Engineer: An exposed isoleucine, flanked by acidic side chains, sits in the mostly helical site on our target, a carrier domain-containing protein from an Acidobacteriota bacterium.

The target sequence is: MSSIEMVEDIKRLIIELKPEVAGKVNDEARLQSEIGLTSVEIIDLVIAAEDEFEIEIPDDDTGELMDATVLDLALRVKSLISV

The starting nanobody is: QVQLVESGGGLVQAGDSLTLSCAASGRTDSIYVVGWFRQHPGKEREFVASIHLRSRKSYYADSVKGRFTISRDDVKNMVYLQMNSLKPEDTAVYYCAASESKYLFDSESKVDYWGQGTQVTVSS

Co-folded model of the target and the binder:
Amino acid sequence: MSSIEMVEDIKRLIIELKPEVAGKVNDEARLQSEIGLTSVEIIDLVIAAEDEFEIEIPDDDTGELMDATVLDLALRVKSLISV
Amino acid sequence: QVQLVESGGGLVQAGDSLTLSCAASGRTDSIYVVGWFRQHPGKEREFVASIHLRSRKSYYADSVKGRFTISRDDVKNMVYLQMNSLKPEDTAVYYCAASESKYLFDSESKVDYWGQGTQVTVSS
């Protein structure tokens, strides 16, 4: 799975979670400070990614991802499904 | 229908610990999130913590973060609230809450089922 494909999947999950932020979602946008997801919504996004890609994202990583970019999250998820 | 039964409440001293338990019964296969609210006399219920049952990811109110831990038992279908370093301001009726939504809750409006409540009293 390419990084481009993963970024598009993460964007889809964000928009499913909170459709009203669709216009703010791009690769370089920060989840909390730019897109406007709340802390609980970012945890929900992590849960959705875990379910979609059948991975476990550690709690320490979840804390680091609170104001990461869409790309940062996509690369972290990709690293957890790569051998 | 889903029934929620809390246990573990009681009277303790400031600085003590307590563990609350929530047992769910009935059609529990539709429940994704369980959590706790608390209510002081004459006030609205306030959020304490919630946990997504499958992922075990959790969310906490700022007032309890670092002191309270919500957890799930794989075997017994139980959810626990471990309350450490209790303060008199933690005195309240604690309610177990559950949701059929896959998203964590942080407000009453997202809750589908409520327990009867258990009293926690923390004296100085």
């Amino acid at each position: 799975m390419s990084s481009i494909e993963m970024v598009e999947d993460i964007k889809r999950l964000i928009i499913e979670l909170k459709p009203e932020v669709a216009g703010k979602v791009n690769d370089e946008a920060r989840l909390q400070s730019e897109i406007g997801l709340t802390s609980v919504e970012i945890i929900d996004l992590v849960i959705a990614a875990e379910d979609e890609f059948e991975i476990e994202i550690p709690d320490d990583d979840t804390g680091e991802l609170m104001d990461a970019t869409v790309l940062d999250l996509a690369l972290r998820v990709k690293s957890l499904i790569s051998v | 229908q889903v029934q929620l039964v809390e246990s573990g409440g009681g009277l303790v001293q400031a600085g003590d610990s307590l563990t609350l338990s929530c047992a769910a019964s009935g059609r529990t296969d539709s429940i994704y999130v369980v959590g706790w609210f608390r209510q002081h006399p004459g006030k609205e219920r306030e959020f304490v913590a919630s946990i997504h049952l499958r992922s075990r990811k959790s969310y906490y109110a700022d007032s309890v973060k670092g002191r309270f831990t919500i957890s799930r038992d794989d075997v017994k279908n139980m959810v626990y609230l471990q309350m450490n370093s209790l303060k008199p301001e933690d005195t309240a009726v604690y309610y177990c809450a559950a949701s059929e939504s896959k998203y964590l809750f942080d407000s009453e409006s997202k809750v589908d089922y409520w327990g009867q409540g258990t009293q926690v009293t923390v004296s100085s």

How do they meet?

Analyst: Every structure and outcome here is a computed prediction, with no assay behind it. Numbering each chain sequentially, that isoleucine is target Ile47. Binder residues His52, Ser55 and Lys57 in CDR2 gather around it, along with Leu104 in CDR3. Each step mutates the template, the best design so far.

Engineer: The first step combines p.Ser55Ala, p.Tyr59Phe and p.Tyr103Asp. Ser55 touches target Ile47, Tyr59 covers target Ser39, Val40 and Ile43, and Tyr103 meets target Leu17 and Asp44. What happens?

Analyst: Predicted affinity falls, and no reliable pose emerges. Aspartate may repel target Asp44, though the three effects cannot be separated.

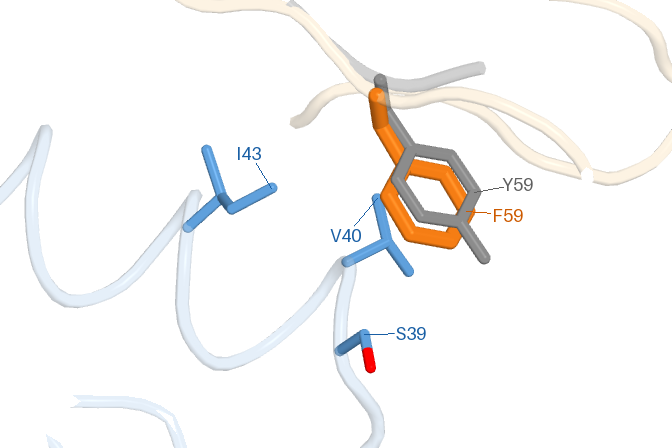
Binder p.Tyr59Phe beside target Ser39, Val40 and Ile43, with the old side chain gray, the new one orange and the target blue. Only one of the repeated predictions is pictured each time, with dashes for its possible hydrogen bonds; the discussion ignores those that don't recur across predictions.

Engineer: What about p.Tyr59Leu alone, replacing the ring over target Ser39, Val40 and Ile43?

Analyst: The modelled interaction gets much weaker, and the binder's placement becomes uncertain. Leucine probably cannot cover this patch as a broad, flat tyrosine does.

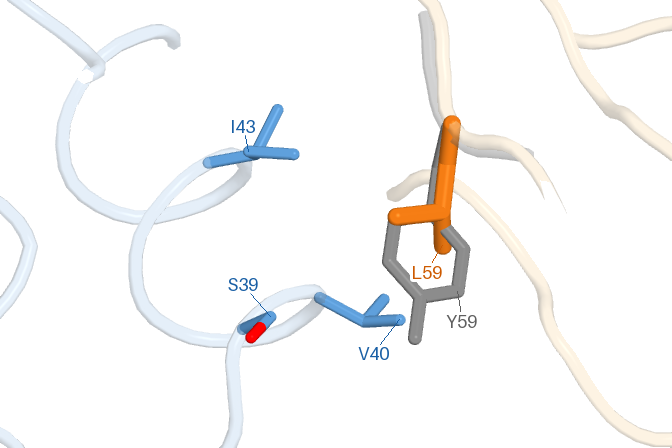
Binder p.Tyr59Leu with target Ser39, Val40 and Ile43.

Engineer: Next come p.Ser55His, p.Tyr103Leu and p.Leu104Pro. Ser55 borders target Ile47 and Tyr103 target Leu17. Leu104 nestles against target Val40, Ile43 and Ile47, its backbone hydrogen-bonding to Asp44.

Analyst: This is expected to be a far weaker binder, with no dependable pose. Proline lacks an amide hydrogen and restricts the loop, so it could disrupt that bond.

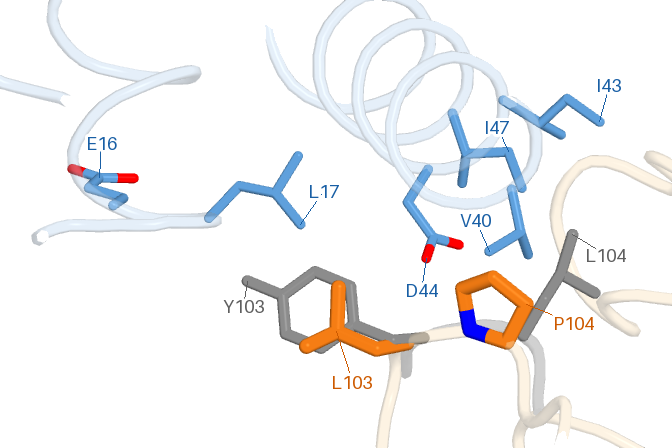
Binder p.Tyr103Leu and p.Leu104Pro, overlaid on the template's pose, near target Leu17, Val40 and Asp44.

Engineer: And p.Arg54Val, p.Lys57Met and p.Tyr103Glu? Arg54 forms a salt bridge with target Asp51, Lys57 pairs with target Glu50 and Asp59, and Tyr103 lies against target Asp44.

Analyst: Predicted affinity falls sharply, leaving the contacts unresolved. Removing two positive charges and adding a negative one likely suits this acidic surface poorly.

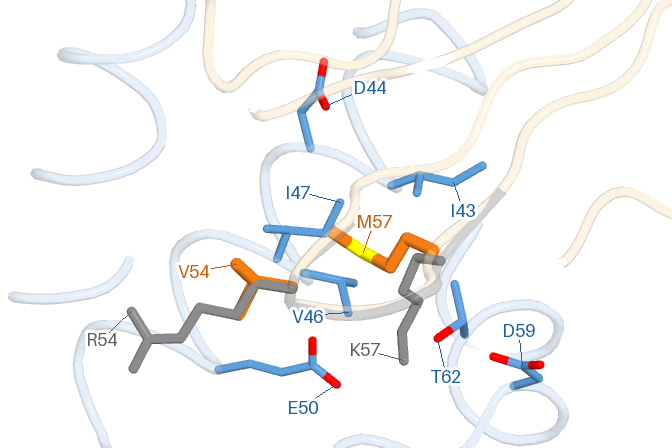
Binder p.Lys57Met and p.Arg54Val, overlaid on the template's pose, near target Ile47, Glu50 and Asp59.

Engineer: Consider p.Lys57Arg, p.Leu104Ile and p.Asp106Leu. Lys57 also touches target Val46 and Ile47 and hydrogen-bonds to the target's Ile57 backbone. Leu104 and Asp106 share target Val40.

Analyst: The modelled interaction gets weaker. Arg57 keeps lysine's contacts, adding target Ile43 and a hydrogen bond to target Thr62. Ile104 keeps its backbone bond but trades target Val40 for packing against Asp44. Leu106 has no steady partner, and binder Tyr59 loses target Ile43. Binder Phe105 now reaches target Val40 and bonds through its backbone to Asp44. The rearranged loop may fit less well despite these additions.

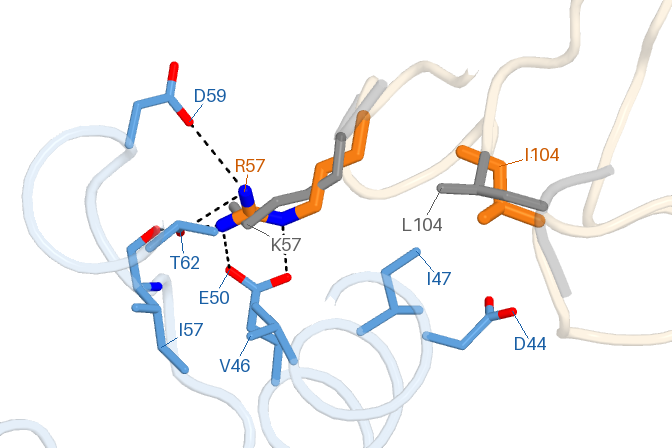
Binder p.Lys57Arg and p.Leu104Ile with target Asp44, Glu50, Asp59 and Thr62.

Engineer: What of p.His52Ile, p.Lys57Ile and p.Tyr59Leu? His52 leans on target Ile47, Lys57 bridges target Glu50 and Asp59, and Tyr59 covers target Val40.

Analyst: Predicted affinity falls steeply, without a trustworthy pose. Leu59 is already damaging alone, and losing lysine's charge plausibly hurts too.

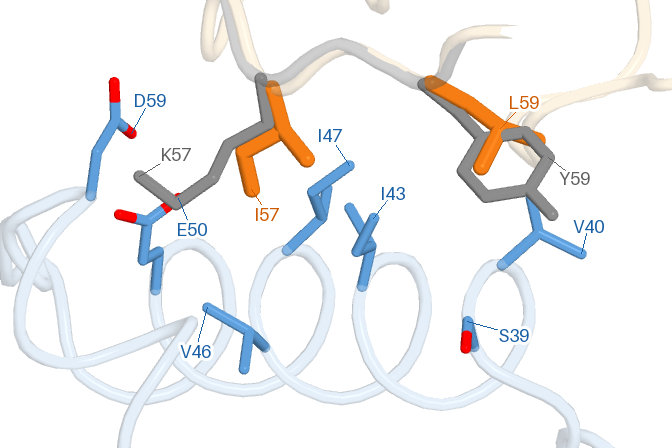
Binder p.Lys57Ile and p.Tyr59Leu, overlaid on the template's pose, near target Val40, Glu50 and Asp59.

Engineer: Then p.Ser55Met, p.Ser58Asp and p.Tyr103Phe? Ser55 contacts target Ile47, Ser58 grazes target Ile43, and Tyr103 meets target Leu17 and Asp44.

Analyst: A weaker binder is expected, and its position is unclear. Methionine's bulk or the added negative charge could be responsible.

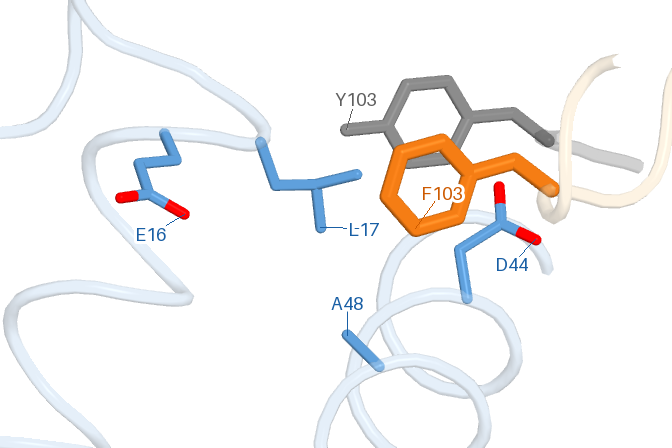
Binder p.Tyr103Phe with target Glu16, Leu17, Asp44 and Ala48.

Engineer: How about p.Ser55Thr, p.Lys57Tyr and p.Leu104Ile, all replacing residues against target Ile47?

Analyst: The modelled interaction becomes far weaker, with no settled arrangement. One likely cost is that tyrosine cannot form lysine's salt bridges.

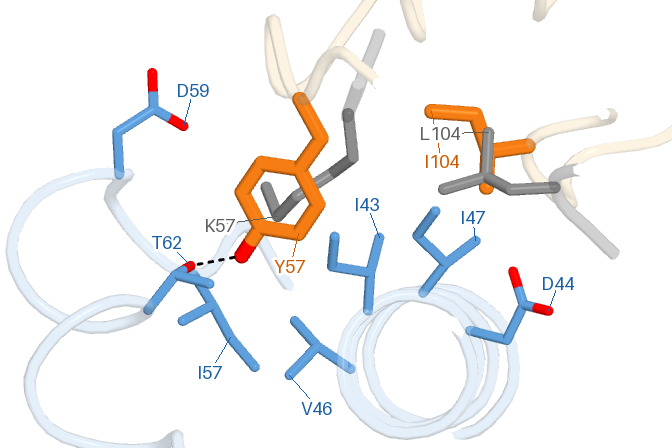
Binder p.Lys57Tyr and p.Leu104Ile with target Asp44, Ile47 and Asp59.

Engineer: Take p.Ser55Leu, p.Tyr59Phe and p.Tyr103Ile, whose original residues touch target Ile47, Val40 and Leu17, respectively.

Analyst: Predicted affinity falls a long way, and the geometry is unreliable. Each mutation removes a hydroxyl, perhaps a poor trade on this partly polar surface.

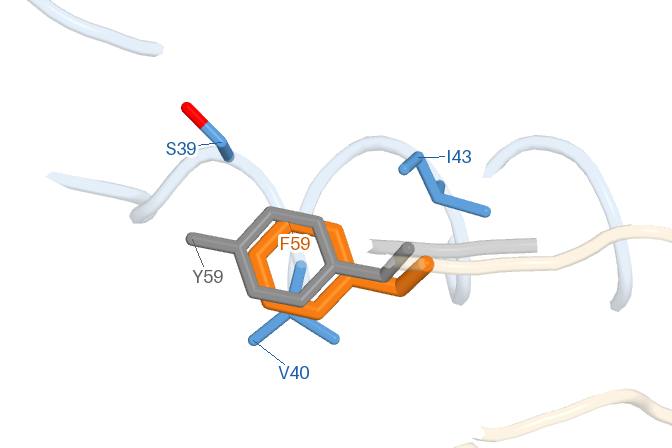
Binder p.Tyr59Phe with target Ser39, Val40 and Ile43.

Engineer: And p.Ile31Val, in CDR1, where isoleucine has no lasting target contact?

Analyst: Predicted affinity is essentially unchanged. Valine makes no steady contact either, which probably explains the tolerance. The starting design remains the template.

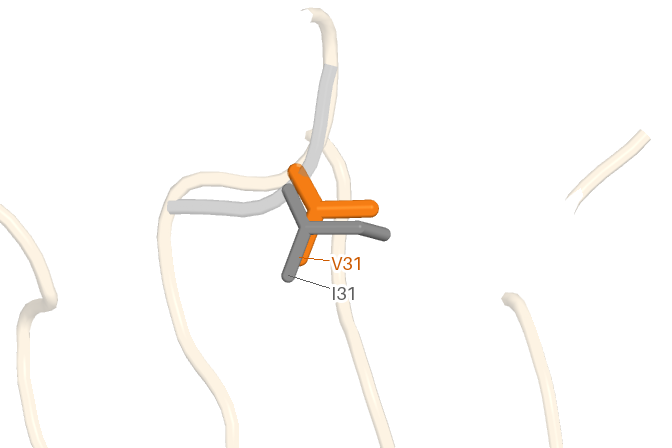
Binder p.Ile31Val, with no target residue close enough to draw.

Engineer: Next are p.Val34Met, p.Tyr103Arg and p.Asp106Thr. Val34 in CDR1 has no steady target partner, Tyr103 meets target Leu17 and Asp44, and Asp106 touches target Val40.

Analyst: This is expected to be a stronger binder, and it becomes the template. Arg103 keeps tyrosine's packing, adding a salt bridge to target Asp44 and a hydrogen bond to the target's Leu17 backbone. Thr106 still touches target Val40, Met34 stays off the interface, and binder Tyr59 loses target Ile43. Better charge matching is a plausible reason, although no mutation is isolated.

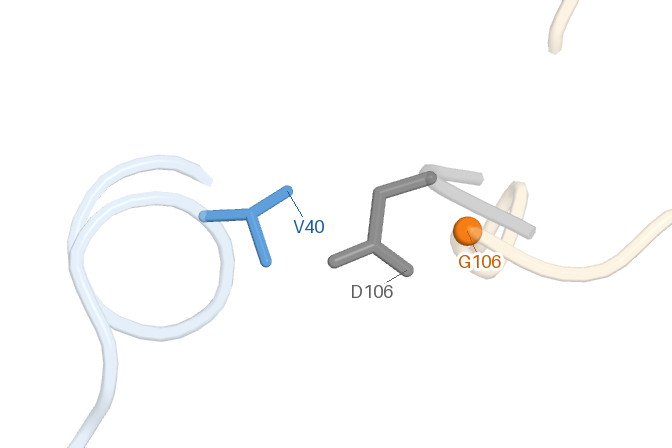

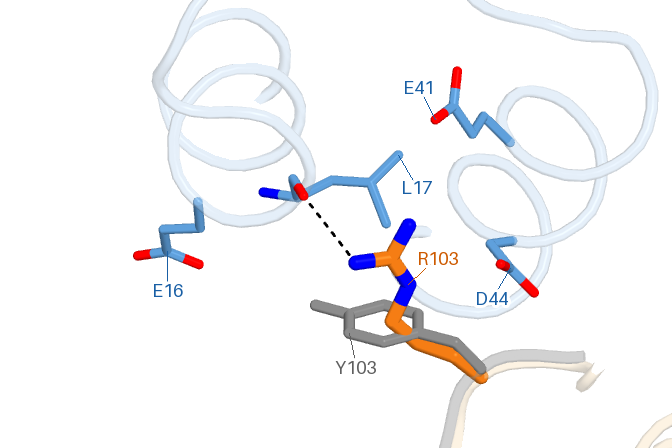

Binder p.Tyr103Arg with target Glu16, Leu17, Glu41 and Asp44.

Engineer: One step precedes that change of template: p.Arg54Tyr, p.Ser55Asn and p.Asp106Gly, made on the starting design, where the old residues contact target Asp51, Ile47 and Val40, respectively. How does it compare with the start?

Analyst: Its modelled interaction is much weaker, with no clear pose, so it is not carried forward. The lost salt bridge and glycine's flexibility may both contribute.

Engineer: From the new template, what do p.Lys57Arg, p.Arg103Glu and p.Thr106Leu do? Lys57 pairs with target Glu50 and Asp59, Arg103 with target Asp44, and Thr106 touches target Val40.

Analyst: Predicted affinity falls heavily, and the contacts are uncertain. Reversing the charge beside target Asp44 is the likeliest suspect.

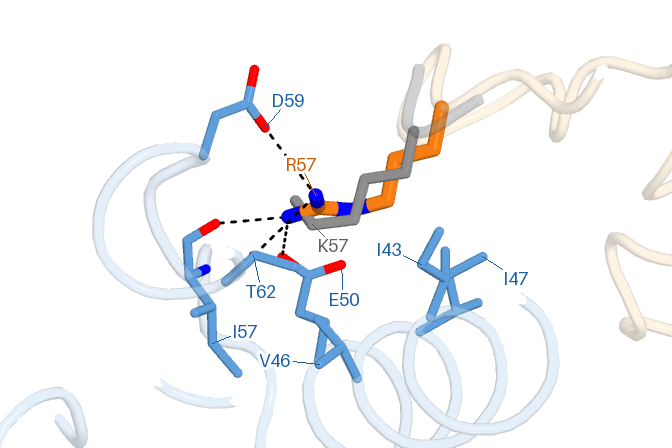
Binder p.Lys57Arg with target Glu50, Ile57, Asp59 and Thr62.

Engineer: What about p.Leu104His alone, where leucine sits among target Val40, Ile43 and Ile47?

Analyst: A much weaker binder is expected, lacking a credible pose. A polar ring probably fits badly among those hydrocarbon side chains.

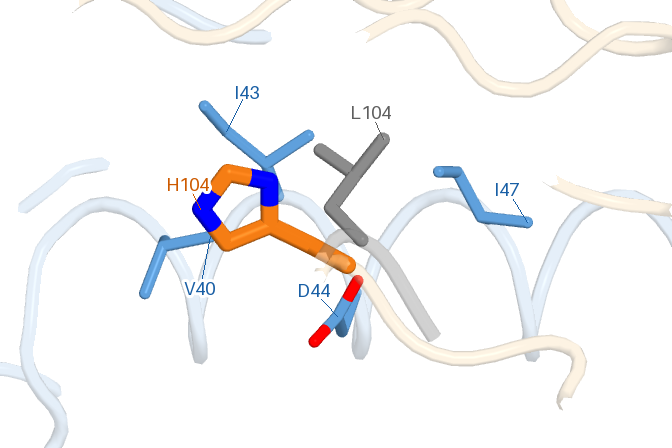
Binder p.Leu104His, overlaid on the template's pose, near target Val40, Ile43, Asp44 and Ile47.

Engineer: And p.Tyr59Ile, with tyrosine now resting on target Ser39 and Val40?

Analyst: The modelled interaction gets far weaker, and placement is doubtful. As with leucine, a branched aliphatic chain seems unable to replace the ring.

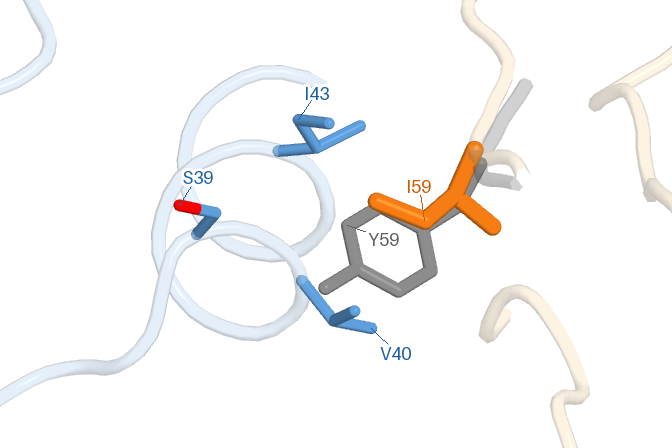
Binder p.Tyr59Ile with target Ser39, Val40 and Ile43.

Engineer: How does p.Arg54Lys fare, at the salt bridge to target Asp51?

Analyst: Predicted affinity rises, and Lys54 joins the template. It makes the same salt bridge, so the contacts do not explain the gain.

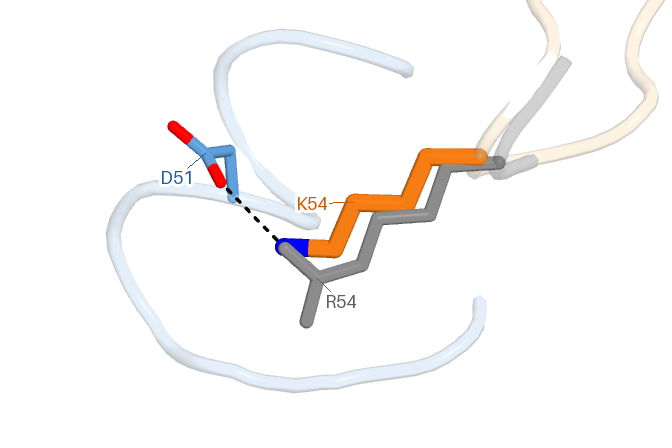
Binder p.Arg54Lys with target Asp51.

Engineer: Consider p.Ile31Val in CDR1 with p.Glu108Pro and p.Lys110Gln in CDR3. None of the old residues steadily touches the target.

Analyst: The modelled interaction gets stronger, and all three are kept. The new residues make no steady contacts either. Since p.Ile31Val alone is neutral on the starting design, the CDR3 pair may matter more, perhaps through proline stiffening the loop.

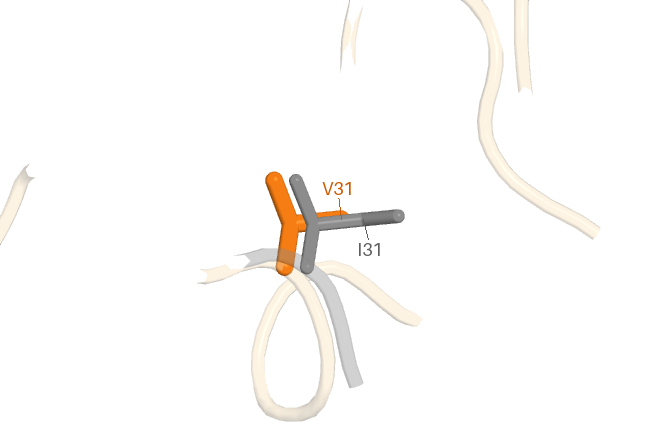
Binder p.Ile31Val, with no target residue near enough to show.

Engineer: Which design is best overall?

Analyst: That one, expected to be a far stronger binder than the start, with a confidently predicted interface. It carries p.Ile31Val, p.Val34Met, p.Arg54Lys, p.Tyr103Arg, p.Asp106Thr, p.Glu108Pro and p.Lys110Gln.

Its sequence is: QVQLVESGGGLVQAGDSLTLSCAASGRTDSVYVMGWFRQHPGKEREFVASIHLKSRKSYYADSVKGRFTISRDDVKNMVYLQMNSLKPEDTAVYYCAASESKRLFTSPSQVDYWGQGTQVTVSS

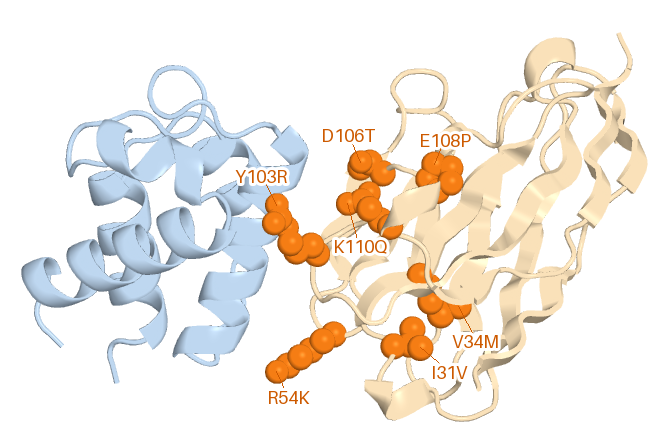
The final complex, target pale blue and binder pale orange, with side chains that differ from the start as orange spheres.

Engineer: So what does this target want from a binder?

Analyst: The predictions favor a hydrophobic centre rimmed by positive charge. In the centre, binder Leu104 fits against target Val40, Ile43 and Ile47, with its backbone bonded to Asp44. Binder His52 also meets target Ile47, Tyr59 lays its ring over target Ser39 and Val40, and Thr106 touches the same valine.

On the rim, binder Lys54 and Lys102 pair with target Asp51, Lys57 with target Glu50 and Asp59, and Arg103 with target Asp44. Lysine is favored over arginine at binder position 54.

Single mutations argue against leucine or isoleucine at binder position 59 and histidine at 104. Combined mutations suggest, less firmly, avoiding acids at 103, proline at 104 and uncharged residues at 54 or 57.